The target is a type II toxin-antitoxin system RelE/ParE family toxin from Caulobacterales: MKVRISAPAAAELAAAVAYLWAENPTAARAVGAAIERAIESLTDFPHRGRSGQFPGTRELPVRNAPYVVIYAVRDEDVLVLRIRHTSRDPSP

The starting binder is a nanobody, numbered sequentially along its chain: EVQLQASGGGLVQAGGSLRLSCAASRSIWLMLSMGWYRQAPGKQRELVASINIFGRTNYPDSVKGRFAISRDNAENTVYLQMNSLKPEDTAVYYCNTLTFEGRSFWGQGTQVTVSS

The predicted pose of the binder on its target:
Amino acid sequence: MKVRISAPAAAELAAAVAYLWAENPTAARAVGAAIERAIESLTDFPHRGRSGQFPGTRELPVRNAPYVVIYAVRDEDVLVLRIRHTSRDPSP
Amino acid sequence: EVQLQASGGGLVQAGGSLRLSCAASRSIWLMLSMGWYRQAPGKQRELVASINIFGRTNYPDSVKGRFAISRDNAENTVYLQMNSLKPEDTAVYYCNTLTFEGRSFWGQGTQVTVSS
Repeated sequence: MKVRISAPAAAELAAAVAYLWAENPTAARAVGAAIERAIESLTDFPHRGRSGQFPGTRELPVRNAPYVVIYAVRDEDVLVLRIRHTSRDPSP
Repeated sequence: EVQLQASGGGLVQAGGSLRLSCAASRSIWLMLSMGWYRQAPGKQRELVASINIFGRTNYPDSVKGRFAISRDNAENTVYLQMNSLKPEDTAVYYCNTLTFEGRSFWGQGTQVTVSS
């Protein structure tokens, strides 16, 4: 199943990597790789995430990084909607 | 494993323009960087354009101002716009990606020939 990345999610991935890059490029690459692997797994296993906060969404915690992939399974593809840090900050 | 398909090469007169395309088998937004390289007969492969995940581009002086790299998330494709082409731009052009894990993947080349 094809996986598509929304503009907000793409921006969030870039921001997560950029934030870590200033302090530790090795850690930034590791987080980027972990998120990439989680998203690419949805090609073969689109339902592996748990039911999301909103109807029609699912959540996949990223292994070895403090991020969650929020996505929707559609008829022909998977759409990654958001990539959120698992911190206590609840917005948006 | 990332598969890359380069296209858009051909024969063009000096001063002309071409746009190369590189379609990726995975989302280009999941790559640390993507780039274009070229190799003329008897020469080493050289970078002509790159764009990283942050949107920052890089060009060698030989093509700066004439070539522009861009990407399109909807088409999962990276482009190289080549303007003001010169005979010395004649080469096989290759697209390349670098993953976050540090692995590099290459497309098959597309021939660009610039006649005088």

All structures and effects of sequence changes described here are computed predictions, not measurements.

Should I prioritize R26→L when choosing which binders to make? No, predicted binding falls sharply. In the binder's CDR1, R26 forms a salt bridge with target E36 and rests against E40. With leucine, the model cannot place the binder confidently, which suggests that this acidic patch needs a positive partner.

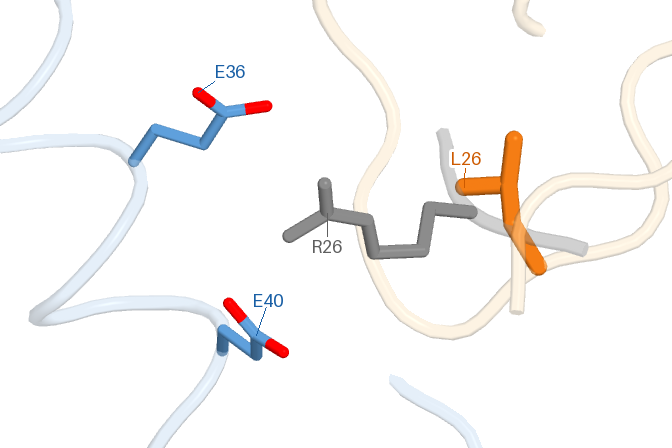
R26→L near target E36 and E40, with the old side chain gray, the new one orange and target residues blue. Here and below, any dashes link polar atoms that lie close in one sampled model; the text counts only contacts that most of the models share.

Does L30→G damage binding to the target? It does; modelled binding suffers. This CDR1 leucine nestles against target E36 and I39, while the glycine variant has no reliable bound position. Removing the side chain probably costs hydrophobic contact and loosens the loop.

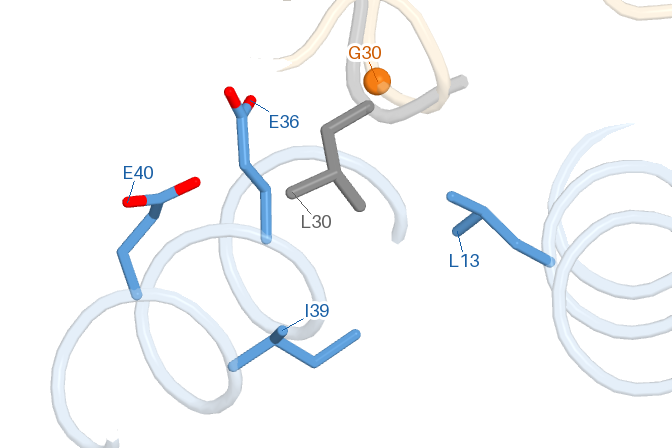
L30→G beside target L13, E36, I39 and E40.

Assume L98→E is introduced. Is binding predicted to drop? No, it is predicted to rise, and this variant becomes the working design. The leucine in CDR3 makes no lasting contact with the target, whereas glutamate forms a salt bridge with target R29. That new charge pair is the likely source of the gain.

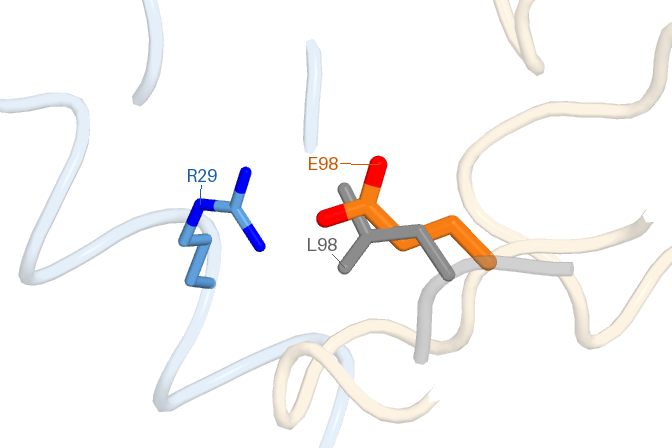
L98→E with target R29.

So if I introduce F54→M and T99→A together, does binding go down? No, it is expected to go up, and both changes enter the working design. In CDR2, M54 keeps phenylalanine's contacts with target A18 and W21 but leaves V17, which binder I53 picks up. In CDR3, position 99 only grazes target R29 either way, while binder E101 loses its contact with target A33 and its salt bridge to R37. Flexible methionine may let CDR2 settle better, but neither change can be credited separately.

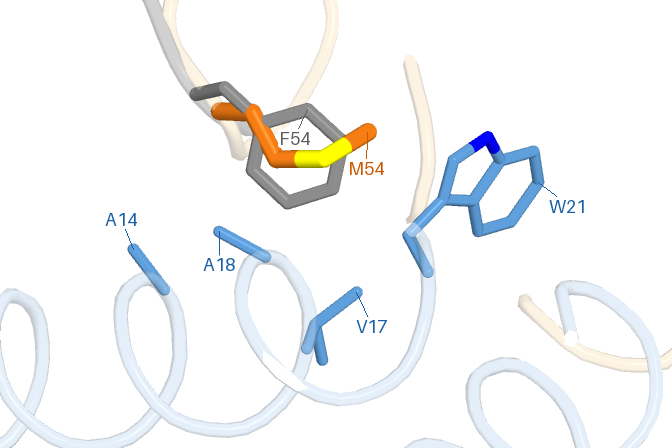
F54→M among target A14, V17, A18 and W21.

Would swapping the working design for the A99→D, E101→R variant improve binding? No, it is a predicted setback. In CDR3, E101 sits near the like-charged target E36. Arginine instead forms salt bridges with E36 and E40, but lies against the positive R37. Meanwhile D99, replacing an alanine that skims target R29, puts a negative charge near E36, and binder F100 loses its packing and backbone hydrogen bond with R29. These costs may outweigh the new bridges.

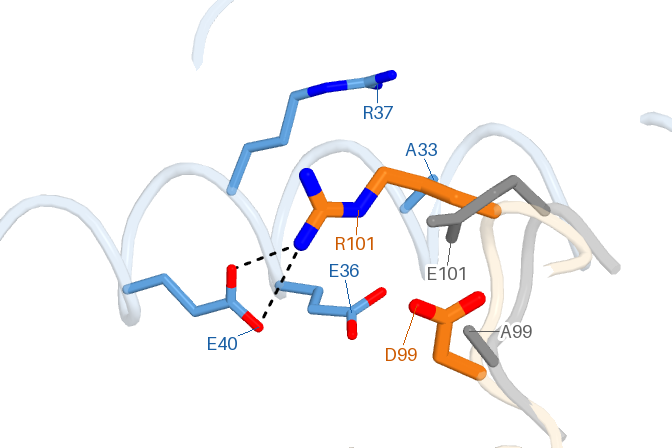
A99→D and E101→R, with target A33, E36, R37 and E40.

W29→M: keep or toss? Either, since predicted binding is about the same; the working design retains tryptophan. Both side chains touch target A10 from CDR1, so the large aromatic ring appears unnecessary.

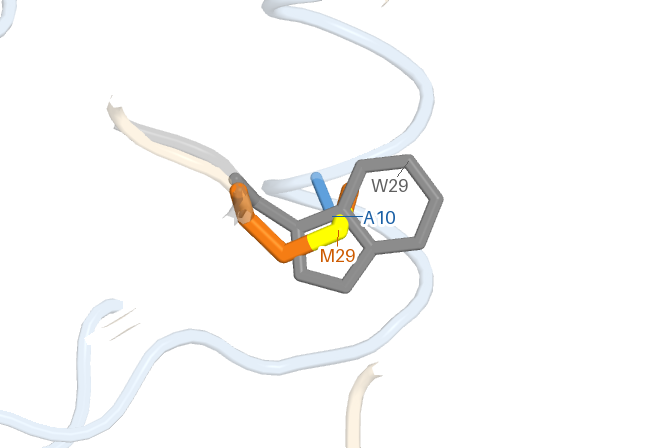
W29→M next to target A10.

Is L32→Y worth prioritizing? No, computed binding falls. From CDR1, leucine leans on target W21. Tyrosine touches both W21 and R29, and binder A99 gains a backbone hydrogen bond to R29. The added contacts do not explain the decline, though the ring may be an awkward fit.

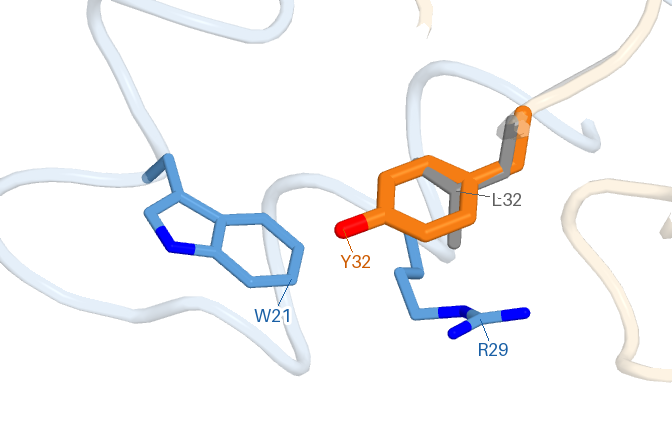
L32→Y with target W21 and R29.

Does G102→L harm binding? It does; predicted binding suffers badly. The CDR3 glycine only brushes target R29, while leucine presses against it and the binder shifts. Binder W29 moves from target A10 to I39, and binder E101 trades its proximity to target E36 for contact with A33 and a salt bridge to R37. Glycine's small size or backbone freedom may be needed for the original seating.

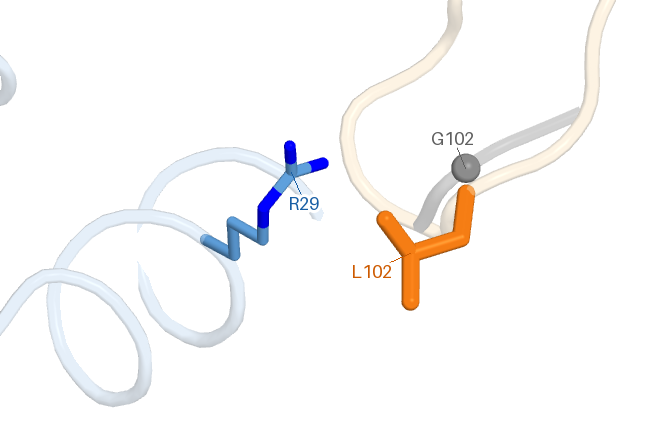
G102→L beside target R29.

Suppose E101→R is introduced alone. Is binding predicted to drop? Yes, it is. The change removes CDR3's like-charge pairing with target E36, but arginine settles on A33 near the positive R37, apparently exchanging one repulsion for another. CDR1 also rearranges: W29 leaves target A10 for L13 and I39, and S27 hydrogen-bonds to the backbone of target V3.

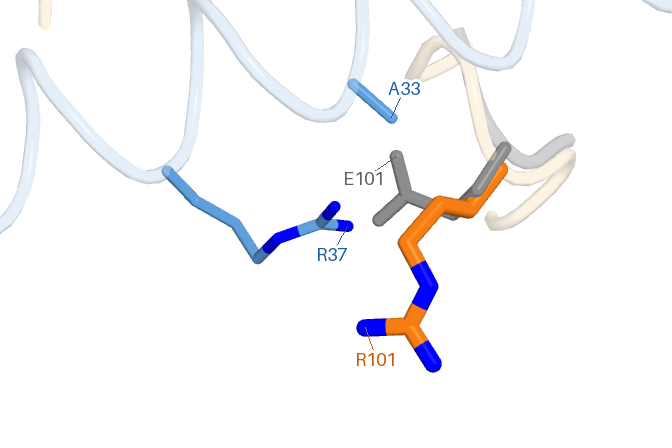
E101→R near target A33 and R37.

If I introduce R26→K, does binding go down? No, it holds roughly steady in the model, and the working design keeps arginine. Here the CDR1 arginine forms salt bridges with target E36 and E40, while lysine keeps only the one with E36. Given the leucine result, positive charge seems to matter more than which residue supplies it.

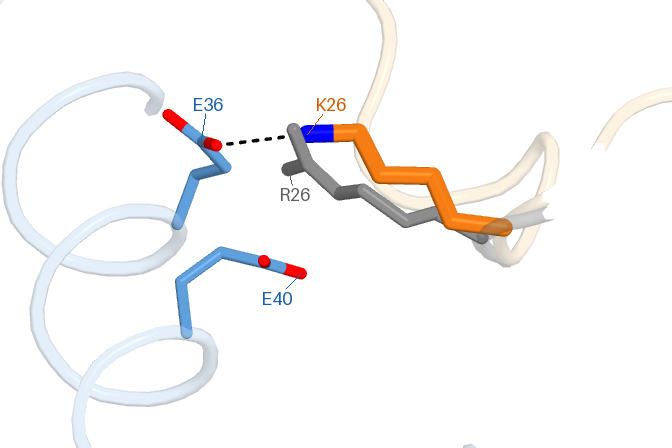
R26→K with target E36 and E40.

Would the L32→I variant improve on the working design? No, the prediction is a step back. Like tyrosine, isoleucine touches target R29 as well as the W21 that this CDR1 leucine contacts. Contacts again offer no explanation, but the loss with an equally large residue suggests that leucine's shape matters.

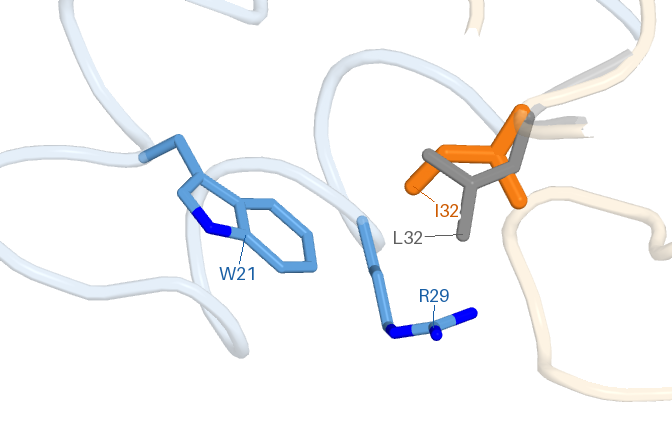
L32→I with target W21 and R29.

S27→F with F100→H: keep or toss? Toss; predicted binding is far worse. S27 in CDR1 hardly reaches target I5, but F100 in CDR3 lies across target V17, R29, G32 and A33, and its backbone hydrogen-bonds to R29. The variant yields no dependable binding arrangement. Polar histidine may suit that largely nonpolar surface poorly, although new bulk at position 27 could also be responsible.

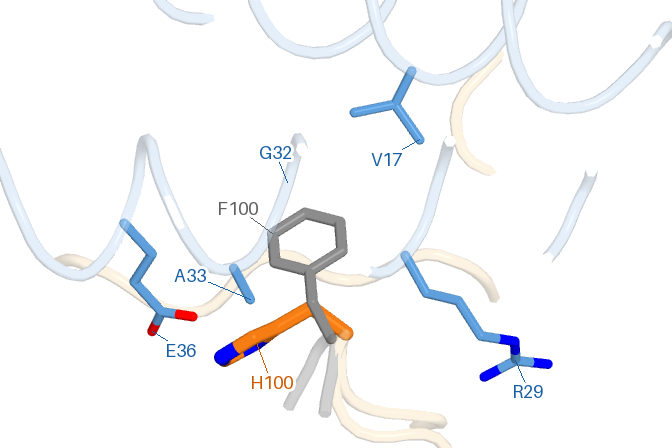
F100→H among target V17, R29, G32, A33 and E36.

Should I prioritize L30→I combined with G102→N? No, modelled binding falls steeply. In CDR1, L30 touches target I5, E36 and I39. Isoleucine contacts L13, V17, G32 and E36 instead, with a backbone hydrogen bond to E36. In CDR3, asparagine loses glycine's faint contact with target R29. The binder shifts, pulling its R26 off target E40 and its W29 off A10. Either change could cause this apparently poorer seating.

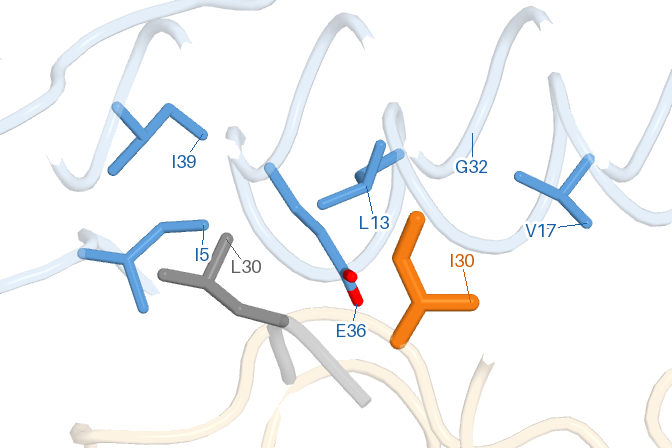
L30→I among target I5, L13, V17, G32, E36 and I39.

Does W29→A damage binding? It doesn't; predicted binding improves, and this becomes the working design. Tryptophan rests on target A10, whereas alanine touches I5 in a target strand. Since methionine made little difference, a much smaller side chain may be what lets CDR1 approach that strand.

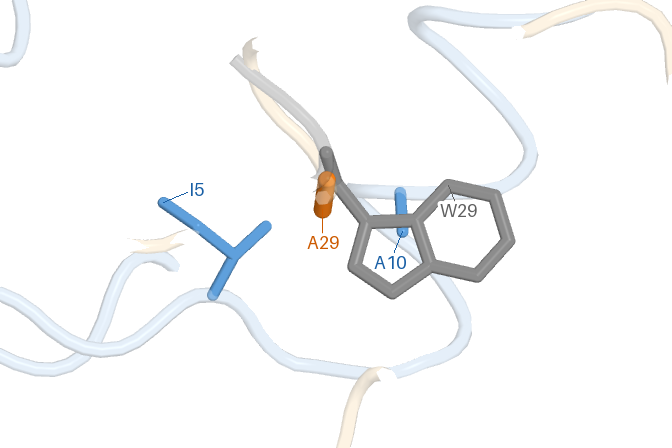
W29→A with target I5 and A10.

Assume L30→Y is introduced. Is binding expected to drop? Yes, it is. Tyrosine preserves the CDR1 leucine's contacts with target I5, E36 and I39, and adds packing and a hydrogen bond with E40. Binder M54 gains contact with target V17, but binder L32 loses target R29. The ring may disturb the surrounding fit, though the contacts leave the cause unclear.

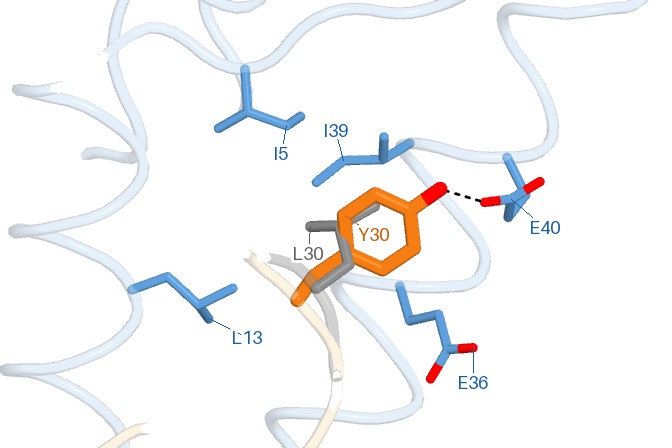
L30→Y beside target I5, L13, E36, I39 and E40.

So if I introduce S27→D and G102→D, does binding go down? Yes, in the model it drops. Both original residues make only glancing contact. In CDR1, D27 now lies against target I5 and hydrogen-bonds to its backbone; in CDR3, D102 forms a salt bridge with target R29. Binder E101 also regains target A33 and R37. However, binder A29 leaves target I5, binder L30 leaves target E36, and binder F100 loses its backbone hydrogen bond to R29. The new polar contacts seem to displace more useful ones, with neither change singled out.

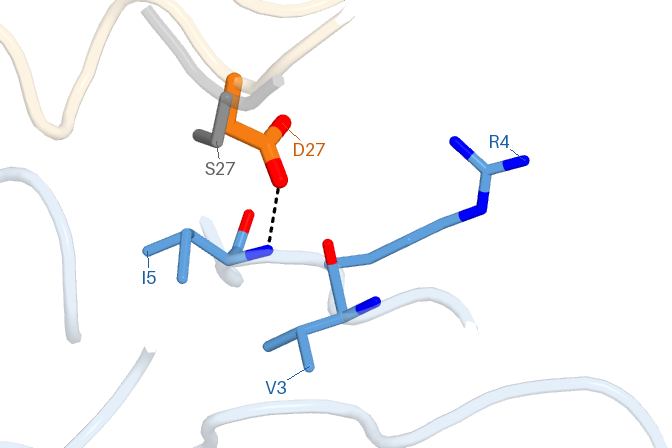
S27→D near target V3, R4 and I5.

The best design overall carries W29→A, F54→M, L98→E and T99→A. Its interface is confidently modelled, and it is predicted to bind far better than the start: EVQLQASGGGLVQAGGSLRLSCAASRSIALMLSMGWYRQAPGKQRELVASINIMGRTNYPDSVKGRFAISRDNAENTVYLQMNSLKPEDTAVYYCNTEAFEGRSFWGQGTQVTVSS

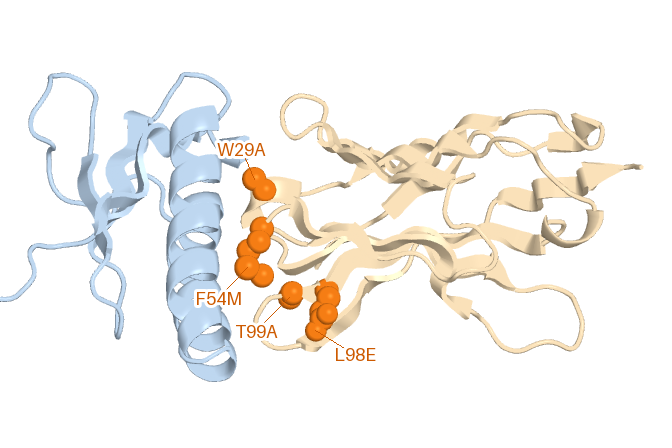
The final complex, with the target pale blue, the binder pale orange and side chains that differ from the start as orange spheres.

What does this target want from a binder? The predictions favor close nonpolar packing on its helices, supported by complementary charges. Binder position 26 needs arginine or lysine facing the target's acidic E36 and E40, and position 98 benefits from glutamate facing target R29. The packing comes from binder L30 on target I5, E36 and I39; L32 on W21 and R29; I53 on L13, A14 and V17; M54 on A18 and W21; and F100 on V17, R29, G32 and A33. A small alanine is favored at binder position 29, against target I5.

The predictions argue against losing the charge at binder position 26, replacing either leucine at 30 or 32, or putting arginine at 101 near target R37. Glycine is the safest choice at 102, where every variant with a replacement fares worse, though only leucine is tested alone. Extra salt bridges and hydrogen bonds are no guarantee of better predicted binding, especially when they unsettle the existing fit.